Scientist: The target is a chemokine interleukin-8-like domain-containing protein from Leptobrachium leishanense: QVCEGINVGKISSCCTRVSANKIKETVVEFLIQKEDLPCVEAVIFITENGKIHCSRPNLPWVAHKMKEIM

The starting nanobody, numbered sequentially, is: QVQLVESGGGLVQAGDSLTLSCAASGRTFSNWPMGWFRQHPGKEREFVASIFGKRGYTYYADSVKGRFTISRDDVKNMVYLQMNSLKPEDTAVYYCAASDSVVGYDRADKYDYWGQGTQVTVSS

Backbone model:
């Protein structure tokens, strides 16, 4: 099915801030966002329920999660 | 060495369909944006369609929405553009492109890798 796009957050089409907190939900997808202000460097994780998380990219758990999804 | 090679362009009549293919080599792009852009004579490249993410999220320019479909085969590292109901105004050189980031998936200046283009000509 063709998707129209990804909406990261209600106010912005990108992550403008990131969290270091581990994600407890099952994550099924990641996307890479490079800095292009106001968009900050982020790994975007999408959970099985469609929730979007803006994660800090240079954390060991983030790297591990990305490898799991790959 | 990242390489993108387009194929499938040609001369068709208005109302016809055509499928463009893009073979990517040198790395896998399944989690990175891949897209199609086109350039009309004397104009800048304009966004046509993009696909990104493992689930295949897609975005289209308004002028092609409902007529064009972007898709991908991650095993073959191929991206396709199915073009239906072609119009003379679709005449352009079509480029395959790839990016390292989802920011600006519809902006040519945010794509780092480009093919050499394939000509599509739609006669009335």
């Amino acid at each position: 099915q063709v998707c129209e796009g990804i909406n990261v957050g209600k106010i912005s089409s990108c992550c403008t801030r990131v969290s270091a907190n581990k994600i407890k939900e099952t994550v099924v997808e990641f996307l890479i966002q490079k800095e292009d202000l106001p968009c900050v460097e982020a790994v975007i994780f999408i959970t099985e329920n469609g929730k979007i998380h803006c994660s800090r990219p240079n954390l060991p758990w983030v790297a591990h999660k990305m490898k799991e999804i790959m | 060495q990242v390489q993108l090679v387009e194929s499938g362009g040609g001369l068709v009549q208005a109302g016809d369909s055509l499928t463009l293919s893009c073979a990517a080599s040198g790395r896998t792009f399944s989690n990175w944006p891949m897209g199609w852009f086109r350039q009309h004579p004397g104009k800048e490249r304009e966004f046509v369609a993009s696909i990104f993410g493992k689930r295949g999220y897609t975005y289209y320019a308004d002028s092609v929405k409902g007529r064009f479909t972007i898709s991908r085969d991650d095993v073959k590292n191929m991206v396709y553009l199915q073009m239906n109901s072609l119009k003379p105004e679709d005449t352009a050189v079509y480029y395959c492109a790839a990016s390292d980031s989802v920011v600006g998936y519809d902006r040519a200046d945010k794509y780092d890798y480009w093919g050499q283009g394939t000509q599509v000509t739609v006669s009335s």

All structures and binding outcomes here are predictions, with no measurements behind them.

Is valine 102 to isoleucine a neutral substitution? This CDR3 valine touches target Leu31 and Gln33 and pairs backbones with Ile32.

Colleague: Yes, it's predicted to be about neutral. Isoleucine keeps those contacts and also reaches target Ile44, without evident benefit. The baseline stays.

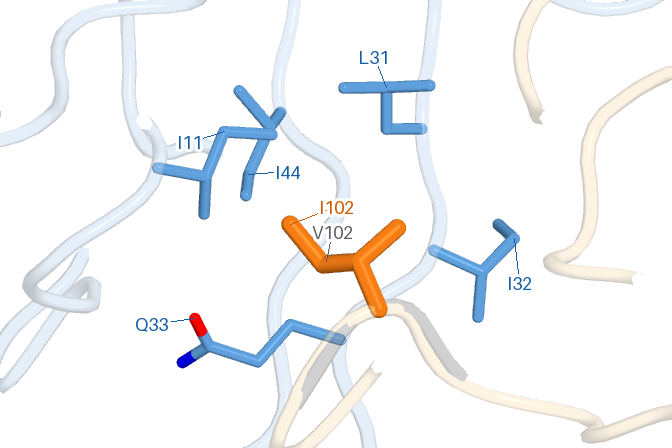
Valine 102 (gray) to isoleucine (orange), with target Leu31, Ile32, Gln33 and Ile44 (blue). Only one of the repeated predictions is pictured each time, with dashes for its possible hydrogen bonds; some don't hold up in repeat predictions, and the text doesn't count them.

Scientist: Should I prioritize arginine 55 to tryptophan with tyrosine 59 to lysine, both in CDR2? Arg55's backbone hydrogen-bonds to target Glu29; Tyr59 has no consistent contact.

Colleague: No, predicted binding falls. The model finds no reliable placement, and either substitution could be responsible.

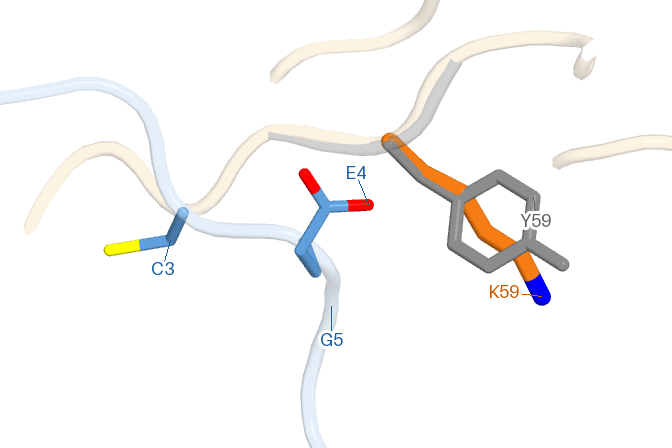
Tyrosine 59 to lysine, overlaid on the baseline pose, with target Cys3, Glu4 and Gly5.

Scientist: Would arginine 55 to leucine with lysine 110 to leucine help or hurt? Besides Arg55's bond, there's Lys110's salt bridge to target Asp36.

Colleague: Hurt, as modelled, leaving the pose uncertain. Removing two positive charges near acidic target residues may explain it.

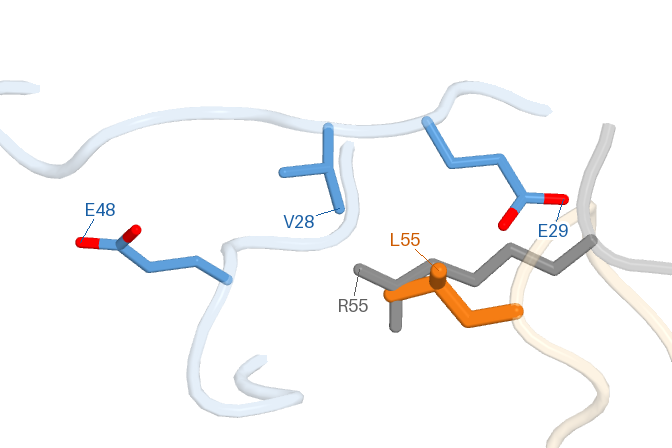
Arginine 55 to leucine, with target Val28, Glu29 and Glu48.

Scientist: Is serine 101 to aspartate neutral when combined with valine 102 to isoleucine? Ser101 rests against target Lys34 and hydrogen-bonds to its backbone.

Colleague: No, it's predicted to be very detrimental, with no dependable pose. Isoleucine alone is neutral, which implicates aspartate. It probably can't replace serine's hydroxyl as a hydrogen-bond donor.

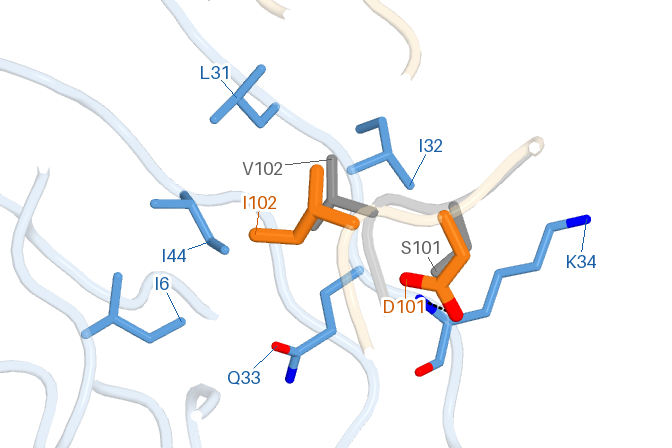
Serine 101 to aspartate and valine 102 to isoleucine, with target Leu31, Ile32, Gln33 and Lys34.

Scientist: Should I prioritize tyrosine 105 to tryptophan? This CDR3 tyrosine makes no lasting target contact.

Colleague: Yes, predicted binding rises, and this becomes the baseline. Tryptophan hydrogen-bonds to target Val8's backbone and lies against Gly9 and Lys10. Binder Tyr59 and Gly104 gain hydrogen bonds to the backbones of target Ile6 and Gly9, respectively, although binder Arg107 loses its salt bridge to target Asp36. The larger ring, with its NH donor, seems to anchor this target loop.

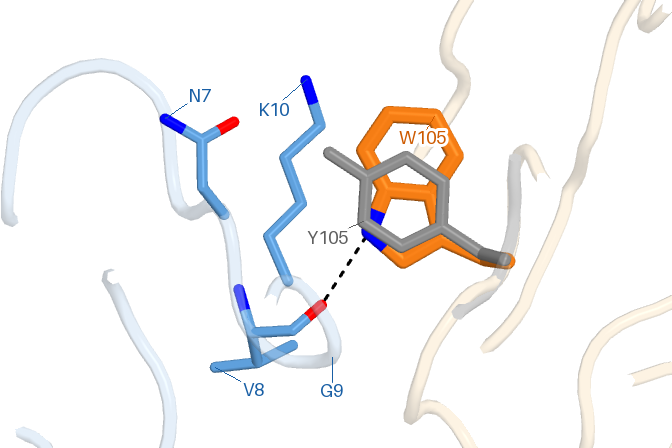
Tyrosine 105 to tryptophan, with target Val8, Gly9 and Lys10.

Scientist: Would aspartate 106 to threonine help or hurt? Asp106 now forms a salt bridge with target Lys10.

Colleague: Hurt badly, the predictions say, and the placement becomes unreliable. Uncharged threonine can't supply that bridge, which probably helps hold the loop.

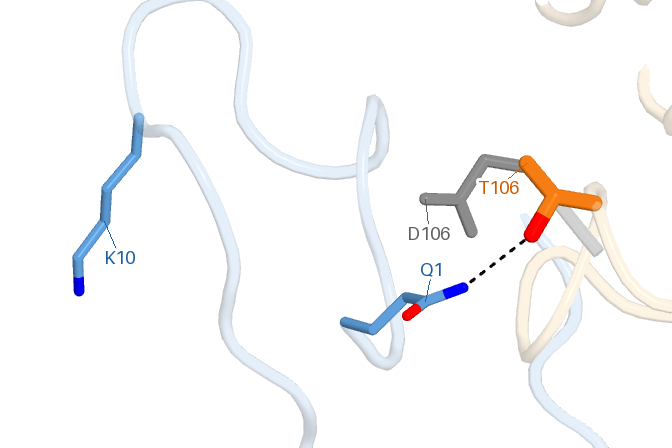
Aspartate 106 to threonine, with target Gln1 and Lys10.

Scientist: Is glycine 104 to glutamine neutral? Gly104 pairs backbones with target Gly9.

Colleague: No, predicted binding drops sharply, and no clear pose emerges. Such a close approach may leave no room for a side chain, or require glycine's flexibility.

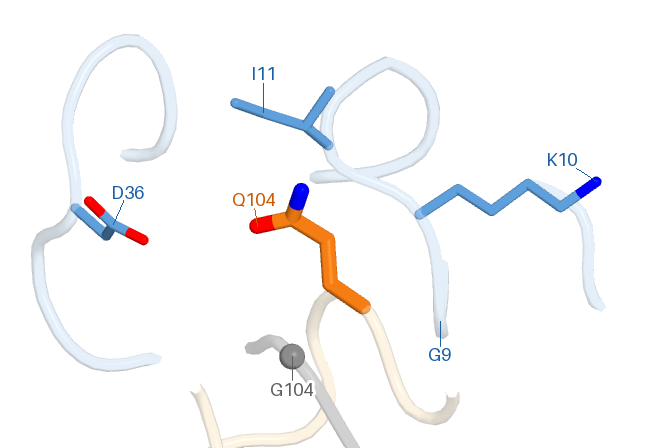
Glycine 104 to glutamine, with target Gly9, Lys10, Ile11 and Asp36.

Scientist: Should I prioritize tyrosine 59 to phenylalanine with glycine 104 to leucine? Alongside Gly104's pairing, Tyr59 touches target Ile6 and bonds to its backbone.

Colleague: No, predicted binding falls steeply, without a trustworthy pose. That fits position 104 needing glycine, but losing Tyr59's hydroxyl could contribute too.

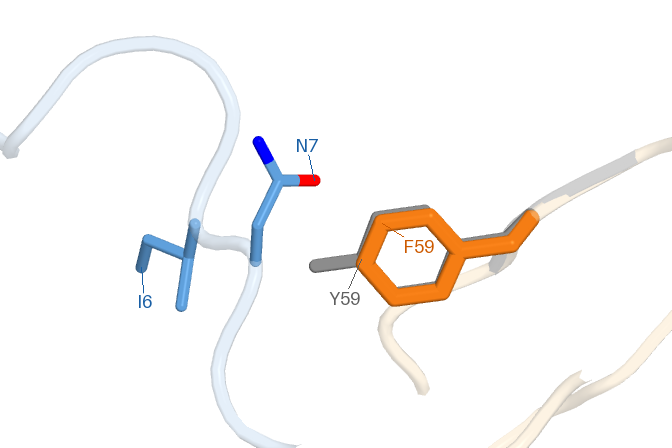
Tyrosine 59 to phenylalanine, overlaid on the baseline pose, with target Ile6 and Asn7.

Scientist: Would tryptophan 32 to tyrosine with tyrosine 57 to leucine help or hurt? Trp32, in CDR1, touches target Phe30 and Ile32; Tyr57 touches target Ile6, Glu29 and Ile46.

Colleague: Hurt, by prediction. Tyr32 keeps only Ile32, Leu57 makes no stable contact, and CDR3 loses its hold on target Gly9. The smaller side chains probably fill the interface less well, though their effects can't be separated.

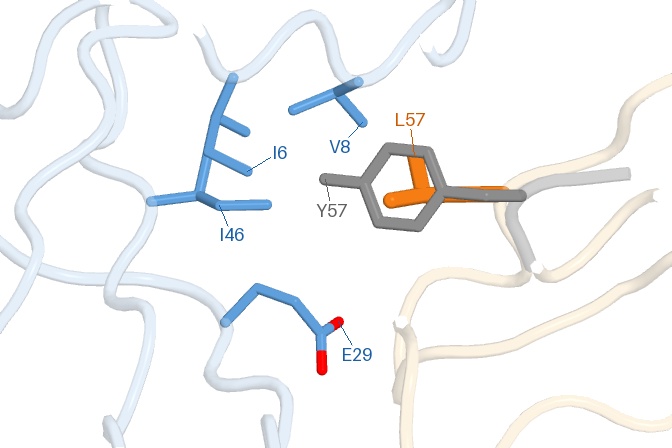
Tyrosine 57 to leucine, with target Ile6, Val8, Glu29 and Ile46.

Scientist: Is glycine 53 to alanine neutral? This CDR2 glycine only grazes target Glu29 and Leu31.

Colleague: No, it's predicted to be highly detrimental, with the pose unresolved. Even a methyl group may crowd the target or distort the binder's loop.

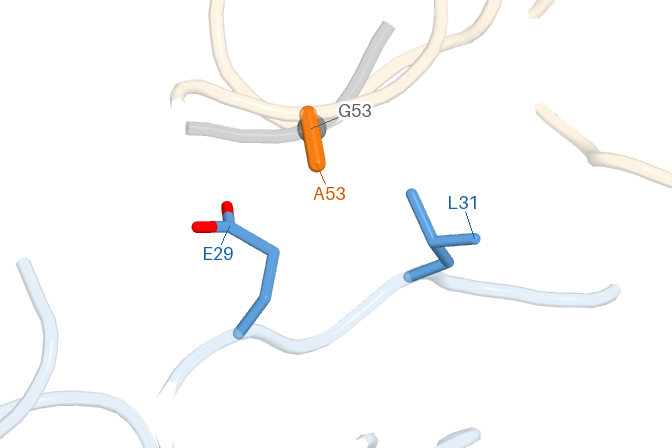
Glycine 53 to alanine, with target Glu29 and Leu31.

Scientist: Should I prioritize tyrosine 57 to phenylalanine, given the tyrosine's contacts with target Ile6, Glu29 and Ile46?

Colleague: No, expected binding falls. Phenylalanine keeps Glu29 and Ile46 but loses Ile6, and binder Tyr59 loses its bond to that same residue. The hydroxyl may help seat the ring.

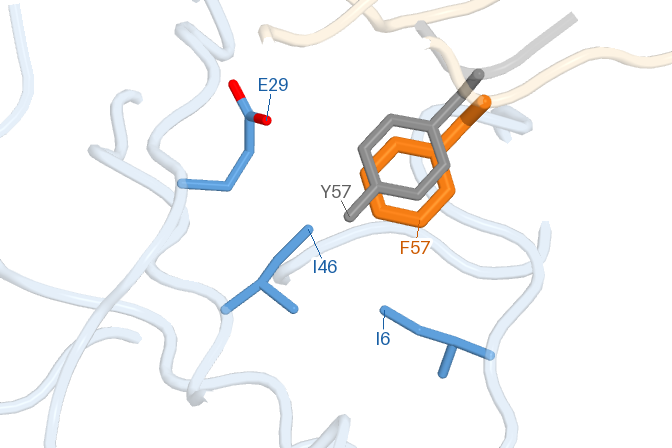
Tyrosine 57 to phenylalanine, with target Ile6, Glu29 and Ile46.

Scientist: Would tyrosine 57 to phenylalanine help or hurt together with aspartate 106 to glutamate, at the bridge to target Lys10?

Colleague: Hurt, as computed, with no convincing placement. Glutamate keeps the charge but doesn't rescue the design. Since phenylalanine already hurts alone, glutamate's own effect is unclear.

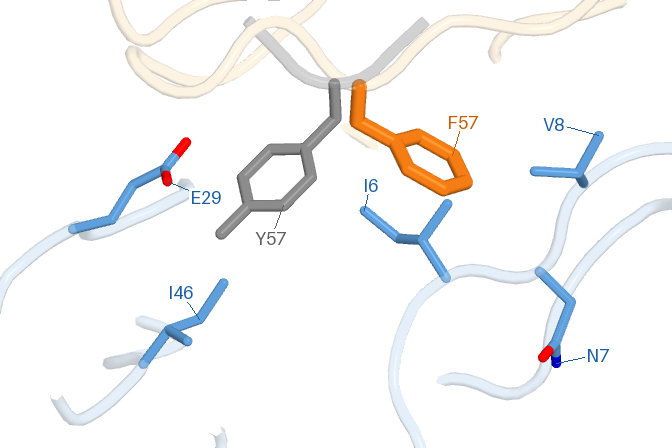
Tyrosine 57 to phenylalanine, with target Ile6, Val8, Glu29 and Ile46.

Scientist: Is proline 33 to alanine neutral? This CDR1 proline has no regular target contact.

Colleague: No, it's predicted to be beneficial and becomes the baseline. Alanine doesn't engage the target either. Binder Arg107 regains its bridge to target Asp36, while binder Asn31 loses hydrogen bonds to target Glu29 and Phe30, and binder Trp32 leaves target Ile32. Removing proline's constraint may let the loops resettle, but the contacts don't clearly explain the gain.

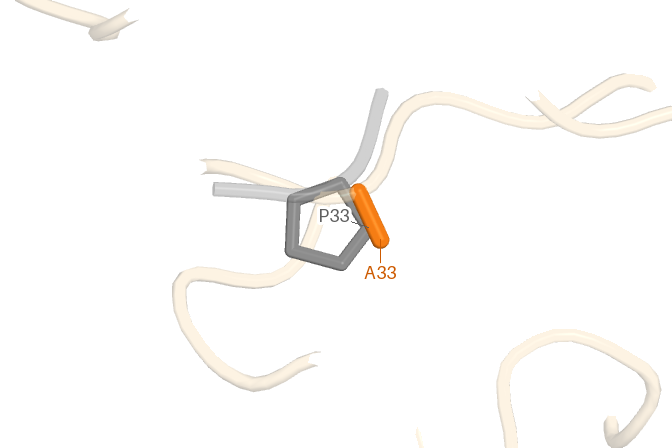
Proline 33 to alanine, with no target residue close enough to draw.

Scientist: Should I prioritize asparagine 31 to arginine? Asn31 sits against target Phe30.

Colleague: No, modelled binding falls. Arginine adds a salt bridge to target Glu29 and hydrogen bonds to the backbones of Phe30 and Ile69. However, the pose shifts, and CDR2 loses contacts with target Val8, Ile6 and Ile69. Accommodating the long side chain apparently costs more than it gains.

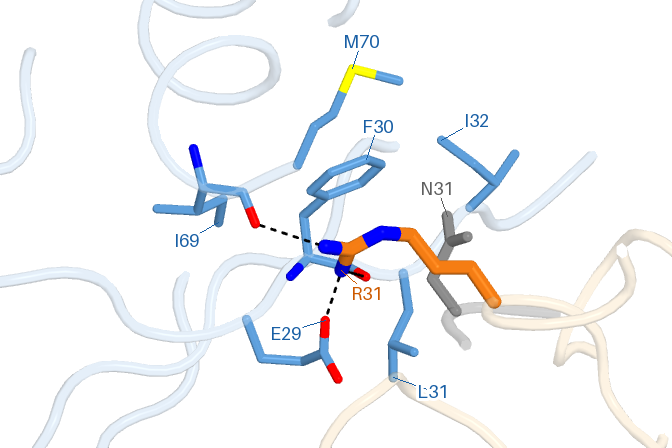
Asparagine 31 to arginine, with target Glu29, Phe30 and Ile69.

Scientist: Would lysine 54 to arginine help or hurt? Lys54 bonds through its backbone to target Glu29, and also to target Ile69's backbone.

Colleague: Hurt, according to the model. Arginine keeps the Glu29 bond and touches both residues but loses the hydrogen bond to Ile69. Its broader tip may fit less well despite the same charge.

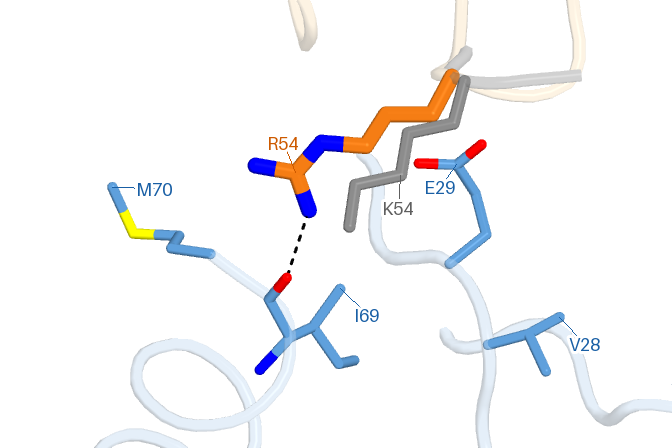
Lysine 54 to arginine, with target Glu29 and Ile69.

Scientist: Is threonine 28 to isoleucine with phenylalanine 29 to threonine neutral? Neither CDR1 residue consistently touches the target.

Colleague: No, the pair is predicted to be beneficial and becomes the baseline. Neither replacement engages the target, so contacts don't explain it. An effect on loop shape is possible, from either or both.

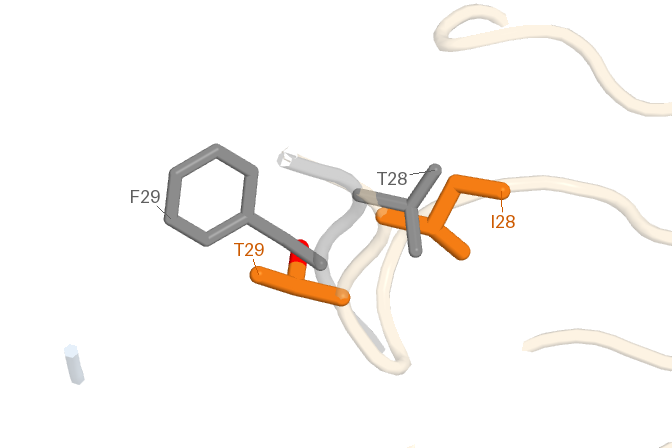
Threonine 28 to isoleucine and phenylalanine 29 to threonine, with no target residue close enough to draw.

Scientist: Should I prioritize asparagine 31 to arginine with aspartate 100 to threonine? Asn31 now touches target Phe30 and Leu31, and Asp100 forms a salt bridge with target Lys34.

Colleague: No, predicted binding falls sharply, with no credible pose. Arginine already hurts on the earlier baseline, and losing the bridge plausibly compounds that.

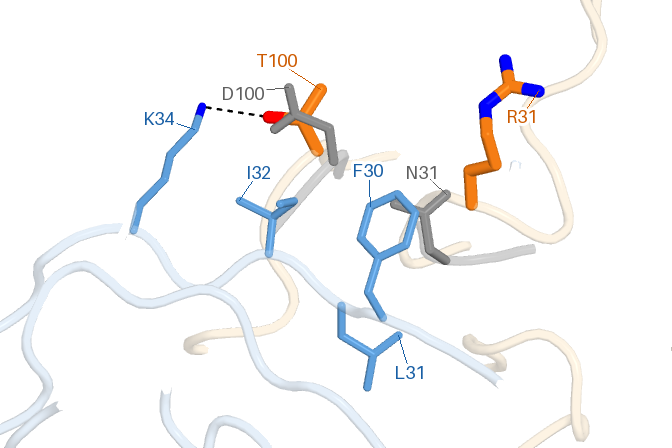
Asparagine 31 to arginine and aspartate 100 to threonine, with target Phe30, Leu31 and Lys34.

Scientist: Which design is best overall?

Colleague: The one carrying threonine 28 to isoleucine, phenylalanine 29 to threonine, proline 33 to alanine and tyrosine 105 to tryptophan. It's predicted to bind far better than the start, with a confidently modelled interface: QVQLVESGGGLVQAGDSLTLSCAASGRITSNWAMGWFRQHPGKEREFVASIFGKRGYTYYADSVKGRFTISRDDVKNMVYLQMNSLKPEDTAVYYCAASDSVVGWDRADKYDYWGQGTQVTVSS

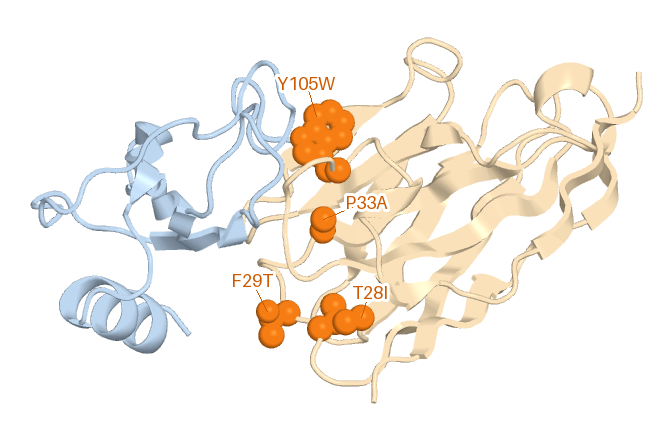
The final complex, with the target pale blue, the binder pale orange and substituted side chains as orange spheres.

Scientist: What does this target want from a binder?

Colleague: The predictions favor a CDR3 that grips two stretches of the target. Binder Ser101 and Val102 hydrogen-bond to the backbone at target Ile32 and Lys34, while binder Gly104 and Trp105 hold the Val8 to Lys10 loop. Complementary charges surround them: binder Asp100 and Asp106 meet target Lys34 and Lys10, and binder Arg107 and Lys110 meet target Asp36.

In CDR2, they favor lysine at 54 and tyrosine at 57, with Tyr59 bonding to target Ile6. In CDR1, they favor asparagine over arginine at 31, alanine at 33, and Ile28 with Thr29. They argue against side chains at binder glycines 53 and 104, aspartate at 101, and removing the salt bridges. Extra contacts aren't enough if they displace the rest of the interface.